User: What surface does this minibinder cover on its target, a DUF222 domain-containing protein from Mycobacteroides abscessus?

Target sequence: MSSIADSDAAEVLAGLCGAVDALSELDTSALTRHDRLTILRDVETLLRRIPTATHGIVNELVAGHVPGQFGGASLGDVLADTLRITRADARRRIRDAAELAPTVALTGTSIEPVLVATAAAQRAGTAGGDHIAVIRRFWDRVPRAVDAPRPG

Starting binder: MSVKEFVEKFFKKNPKEFEELRELFKDDPELALKFLKERRNQLKKQGIPEEILDEMMKELIKRLK

Folding the sequences together gives this model.
């Protein structure tokens, strides 16, 4: 059972599509300003949570990626082409999955994400990808900035 | 370069990143600190001297507050 046509995966994706369609058809014209803002806030929270649901899939693709399988293309290139996203975005998603998803030890035991608090906030929808990315960009530059020995 | 110079240069060259971090600290300062401390600890495990990382934290908090 390795096809997306399998009932479990197809059923999950159909449910998600149905929920998006229902949101699109929702009549909000009689709602208050407060209620409309509440809908937007709750949708934003869900959008922030969705990457949590796909980190595992990305990590499985990383683990199974064989050099030359796609003409020598990196997984980042494959993801960018398949998802129609930028190469920078693809690299970010691969790194997010590595840092924010739980993994499984050889014993079968679940291993917490490298960044436990960040992963929990993403799962809850309280932090967006931009916040995670800007902190990452800042700290990534620290090793370059201080590569000379410091007195002391 | 010094830690202070690095932080000043980073935000001067990256004004959008500065505003994004300020917004995070304004909205949820405890969460922002948790994120920064997590990343700091990751770099400590990679061998970056703790005194440099602590100085970075001080400079960040000073500017984002």

Advisor: It covers a mostly helical patch running from about V114 to R150 of the target, with nonpolar, aromatic and charged side chains. All four binder helices contribute. Every structure and outcome here comes from prediction, with no binding measured.

User: The first candidate is F10L+E20Y, in binder helices 1 and 2. How does it fare?

Advisor: It is predicted to bind far more weakly than the start, which remains the incumbent. Originally F10 lies against target F138 and R141, while E20 sits near the like-charged target D130. The candidate cannot be placed reliably on the target, so neither substitution can be singled out.

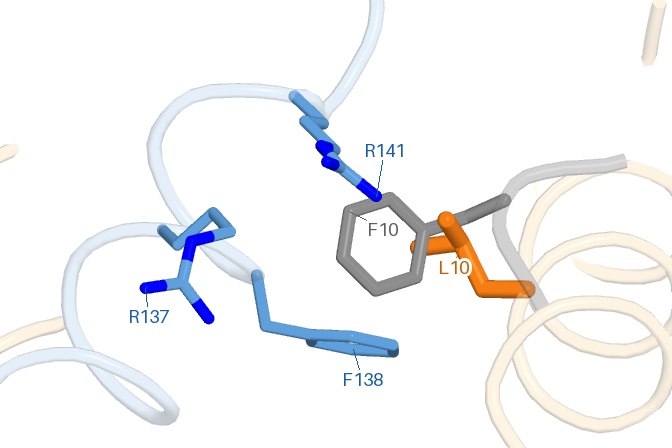
F10L near target R137, F138 and R141, with the old side chain gray, the new one orange and target residues blue. Here and below, any dashes link polar atoms that lie close in one sampled model; the description keeps to bonds found in a majority of the models.

User: What about V3G+F35V, in helices 1 and 3?

Advisor: This pair comes out ahead in the prediction and becomes the incumbent. Binder position 3 has no lasting contact either way. F35 touches target A117, T118, A121, A127 and I135, whereas valine keeps only A117 and I135. Binder L24 and L31 now reach target A127 and T126. Removing a bulky ring may let these neighbours settle closer, though V3G could also contribute.

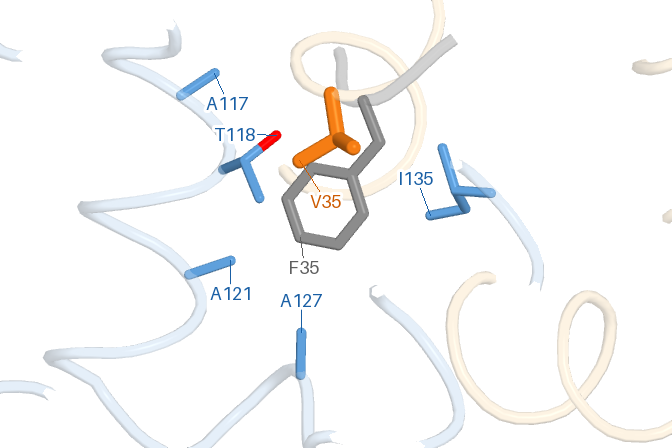
F35V among target A117, T118, A121, A127 and I135.

User: What does Q42F do in helix 3?

Advisor: It is predicted to be harmful and is dropped. The glutamine rests on target L115, while the phenylalanine meets V114 instead, and binder L43 loses target V142. Despite some new contacts elsewhere, the ring may fit poorly beside this loop.

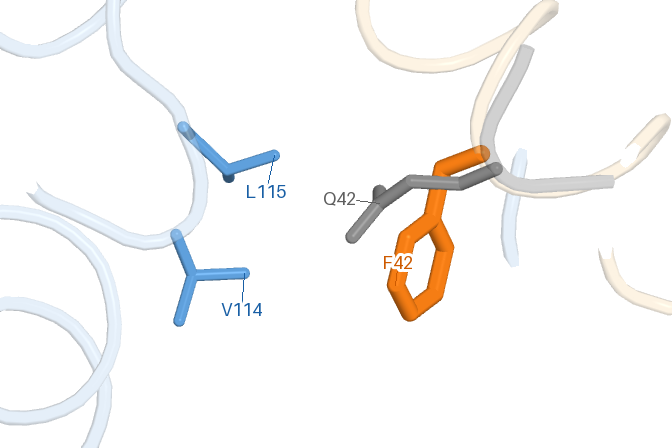
Q42F beside target V114 and L115.

User: And M1K+R40F, at the N-terminus and in helix 3?

Advisor: The prediction puts it behind the incumbent. M1 grazes target A145 and V146, and lysine holds no regular contact. F40 leans on target W139 more fully than the arginine does, but binder M56 loses both F138 and W139. One contact may come at the expense of others, although the substitutions cannot be judged separately.

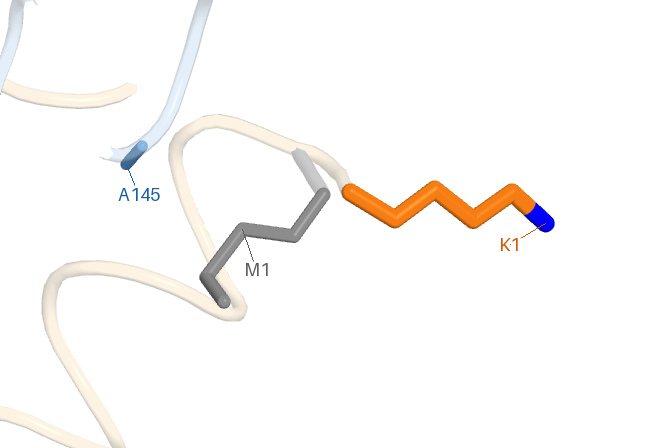
M1K near target A145.

User: How does F10L do alone?

Advisor: It is predicted to bind much more weakly. Leucine still touches target F138, as the phenylalanine does, but binder V7 and M56 lose their hold on that ring. The aromatic side chain probably helps organise the nonpolar cluster around F138.

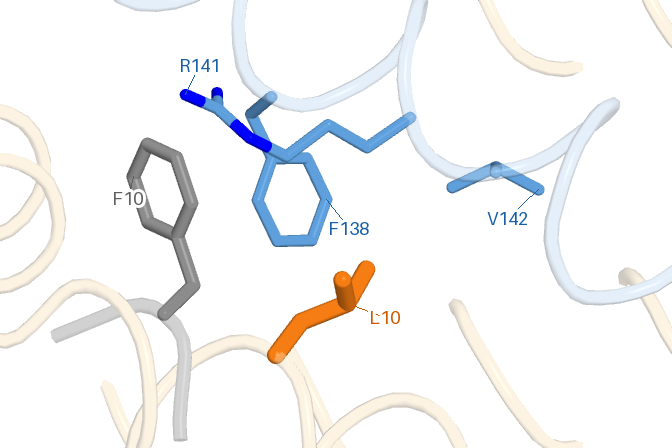
F10L with target F138, R141 and V142.

User: What happens with V7I, also in helix 1?

Advisor: That candidate falls far behind in the prediction. Both side chains contact target F138, but with isoleucine, binder M56 loses F138 and L60 loses W139. In a tight cluster, even one extra methyl group may displace the neighbours.

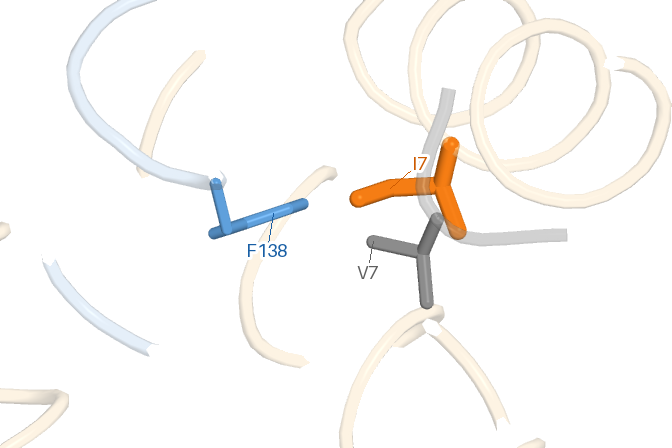
V7I next to target F138.

User: How about L24S+Q42E, in helices 2 and 3?

Advisor: The pair is predicted to be very harmful. L24 covers target T126, A127 and H131, whereas the small, polar serine only brushes H131. Glutamate at 42 skims target V114 and L115, giving up glutamine's firmer contact with L115. Lost nonpolar coverage is a plausible cause, but either substitution could be responsible.

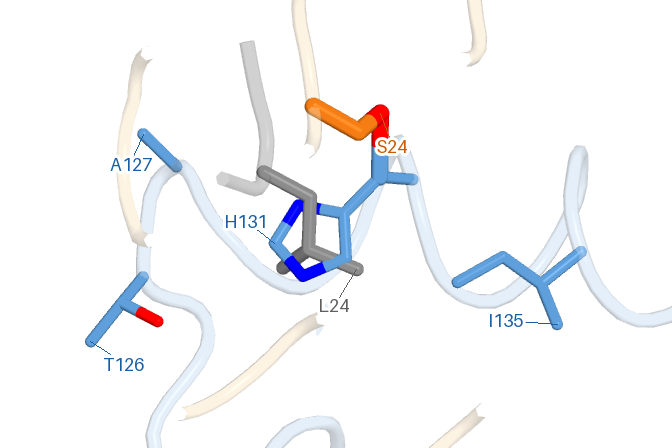
L24S near target T126, A127, H131 and I135.

User: What does V35M do in helix 3?

Advisor: It is predicted to bind more tightly, and the design carrying V3G+V35M is the new incumbent. Valine touches target A117 and I135. Methionine gives up A117, keeps I135 and extends to T118, A127 and I132. A long, flexible side chain may fill this hollow better than short valine, without the rigid bulk of the original phenylalanine.

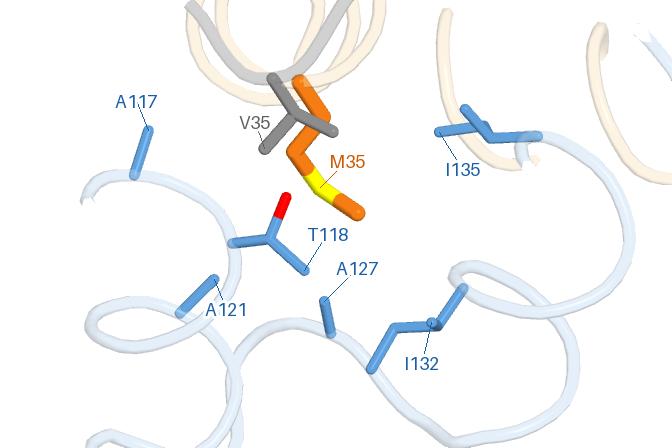
V35M among target A117, T118, A121, A127, I132 and I135.

User: And R39A+L43Y, both in that helix?

Advisor: Together they come out behind in the prediction, and the pair is not kept. R39 forms a salt bridge with target E99 but also sits near the positive R95 and R136. Alanine retains only its contact with W139. L43 touches target W139, V142 and P143, while tyrosine keeps W139 and trades the other nonpolar partners for D140. This candidate alone cannot show which change costs more.

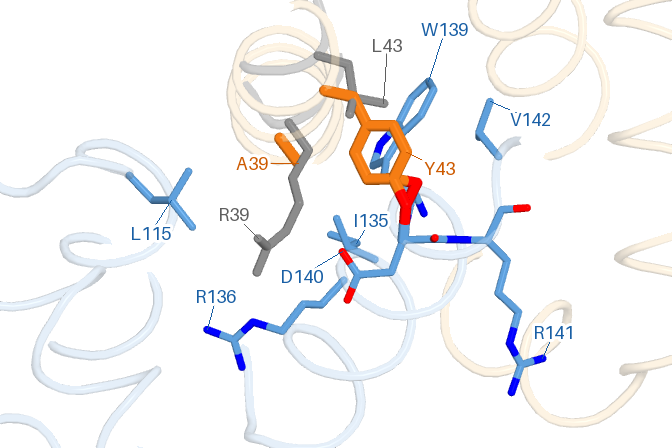
R39A+L43Y near target R136, W139, D140 and V142.

User: What is the effect of E38I, also in helix 3?

Advisor: Predicted binding is far weaker. E38 lies along target L115, V116 and A117, and hydrogen-bonds to the backbone of V116, A117 and T118 and to the T118 side chain. These residues begin a helix, where exposed backbone NH groups typically welcome a carboxylate. Isoleucine cannot make such bonds, which may explain why no dependable binding arrangement emerges.

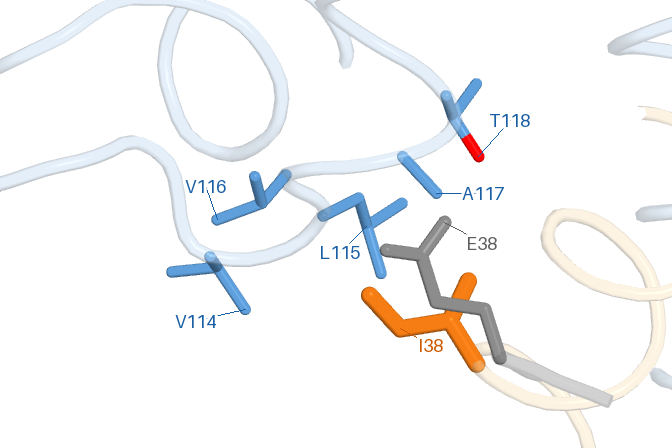
E38I beside target V114 through T118.

User: And E38Y?

Advisor: It trails the incumbent by a wide margin in the prediction, again with an uncertain placement. Tyrosine can hydrogen-bond, but a neutral hydroxyl on a large ring is probably a poor replacement for the carboxylate at target V116 to T118.

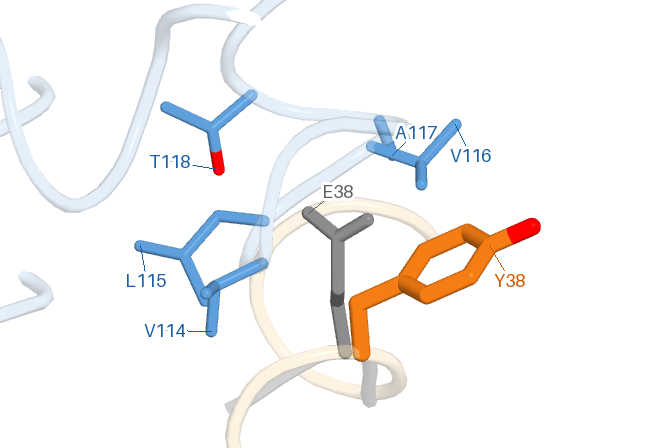
E38Y beside target V114 through T118.

User: What about F10H+E38M, in helices 1 and 3?

Advisor: This combination is predicted to bind much more weakly. Histidine keeps phenylalanine's contacts with target F138 and R141 and adds a hydrogen bond to R141. Methionine still lies along target L115, V116 and A117 but makes none of glutamate's hydrogen bonds. That loss fits the other results at 38, though F10H may share the cost.

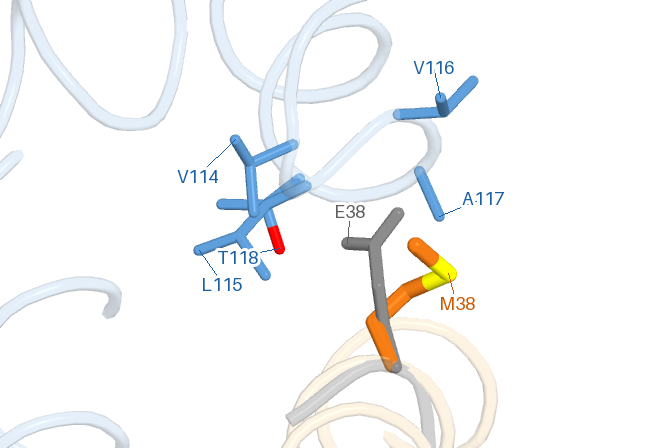
E38M beside target V114 through T118.

User: How does I52A fare in helix 4?

Advisor: It is predicted to be harmless, about level with the incumbent, which stays. Isoleucine rests against target V146 and alanine hardly reaches it, while binder M56 loses W139. The V146 contact appears to contribute little.

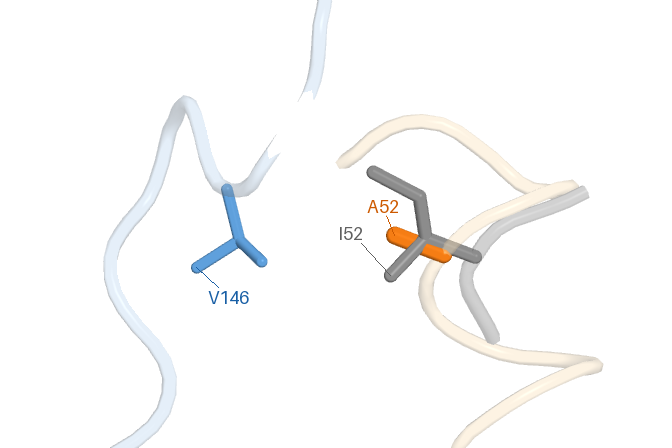
I52A near target V146.

User: What does R39A do by itself?

Advisor: It is predicted to be helpful and joins V3G and V35M in the incumbent. Alanine keeps the contact with target W139. The salt bridge to E99 goes, but so does the positive charge near target R95 and R136, and relieving that repulsion probably outweighs the loss. Binder E17 also gains a salt bridge with target R141. This points to L43Y as the liability in the earlier pair.

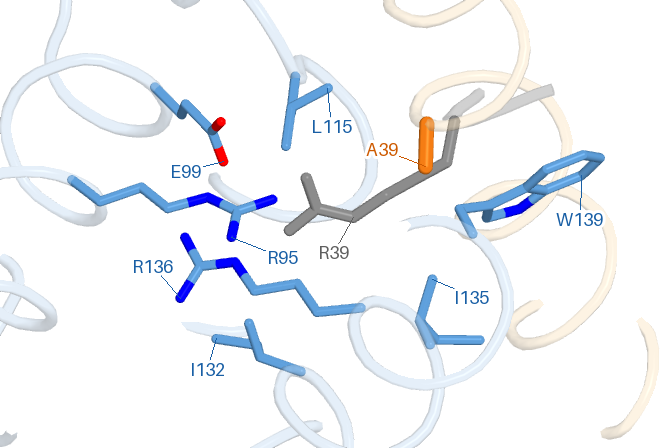
R39A with target R95, E99, R136 and W139.

User: What about E38L+R40I, both in helix 3?

Advisor: The prediction leaves it far behind, with no trustworthy position on the target. Leucine cannot supply glutamate's hydrogen bonds to target V116 through T118, and isoleucine replaces an arginine that touches W139. The pattern at 38 makes E38L the likely cause, but R40I is not isolated.

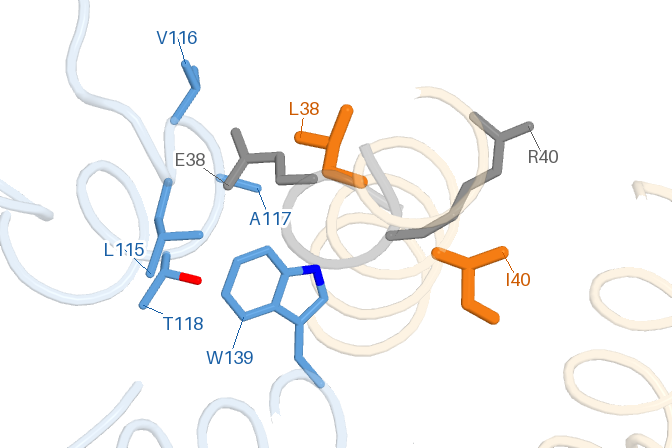
E38L+R40I with target L115 through T118 and W139.

User: And L31V, in the same helix?

Advisor: Weaker binding is predicted, so leucine stays. L31 sits against target A121, while the shorter valine only grazes A121 and T126. The salt bridge from binder E17 to target R141 also disappears. Leucine's reach seems to help seat this edge of the interface.

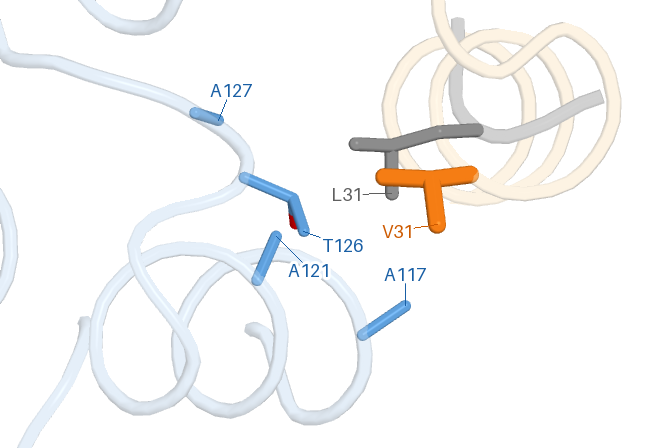
L31V near target A117, A121, T126 and A127.

User: How does F10V do in helix 1?

Advisor: It comes out behind in the prediction. F10 touches target F138 and R141, whereas valine makes no sustained contact, and binder F6 and V7 lose F138 too. As with leucine, removing the ring seems to loosen the cluster, although the contacts do not explain why leucine, in an earlier incumbent, costs more.

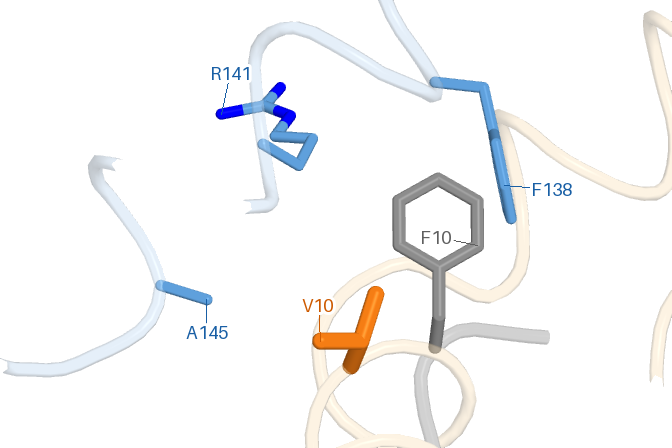
F10V near target F138, R141 and A145.

User: Which design is best overall?

Advisor: The incumbent carrying V3G+F35M+R39A relative to the start. It is predicted to bind far more tightly than the starting binder, and its modelled interface is confident.

Final binder: MSGKEFVEKFFKKNPKEFEELRELFKDDPELALKMLKEARNQLKKQGIPEEILDEMMKELIKRLK

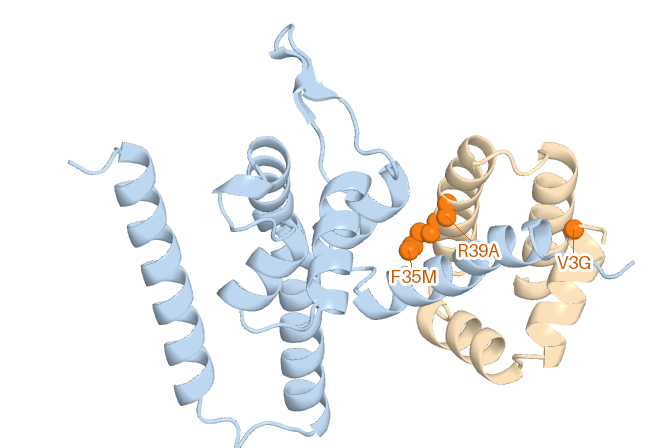
The final complex, with the target pale blue, the binder pale orange and side chains that differ from the start as orange spheres.

User: So what does this target want from a binder?

Advisor: The predictions favor a close nonpolar fit around target F138 and W139. Binder F6, V7, F10 and F11 gather at F138, while L36, L43, M56, M57 and L60 surround W139. Position 10 does best with phenylalanine and position 7 with valine, and even conservative changes there are costly.

They also favor glutamate at binder 38, hydrogen-bonding to the start of the target helix at V116 to T118. Every candidate that replaces it is predicted to bind far more weakly. Nearby, flexible methionine suits position 35, reaching toward target I132 and I135, and leucine suits 31 and probably 24. At 39, small, neutral alanine is preferred to arginine, likely because target R95 and R136 are close. Binder E17 and E20 pair with target R141 and R137 in the final model, though their individual value is untested.

The predictions argue against shortening the side chains at 10 and 31, enlarging 7, restoring the positive charge at 39, or placing an aromatic ring at 42 or, probably, 43. Position 52 tolerates alanine, but the carboxylate at 38 and the snug cluster around target F138 are the features to preserve.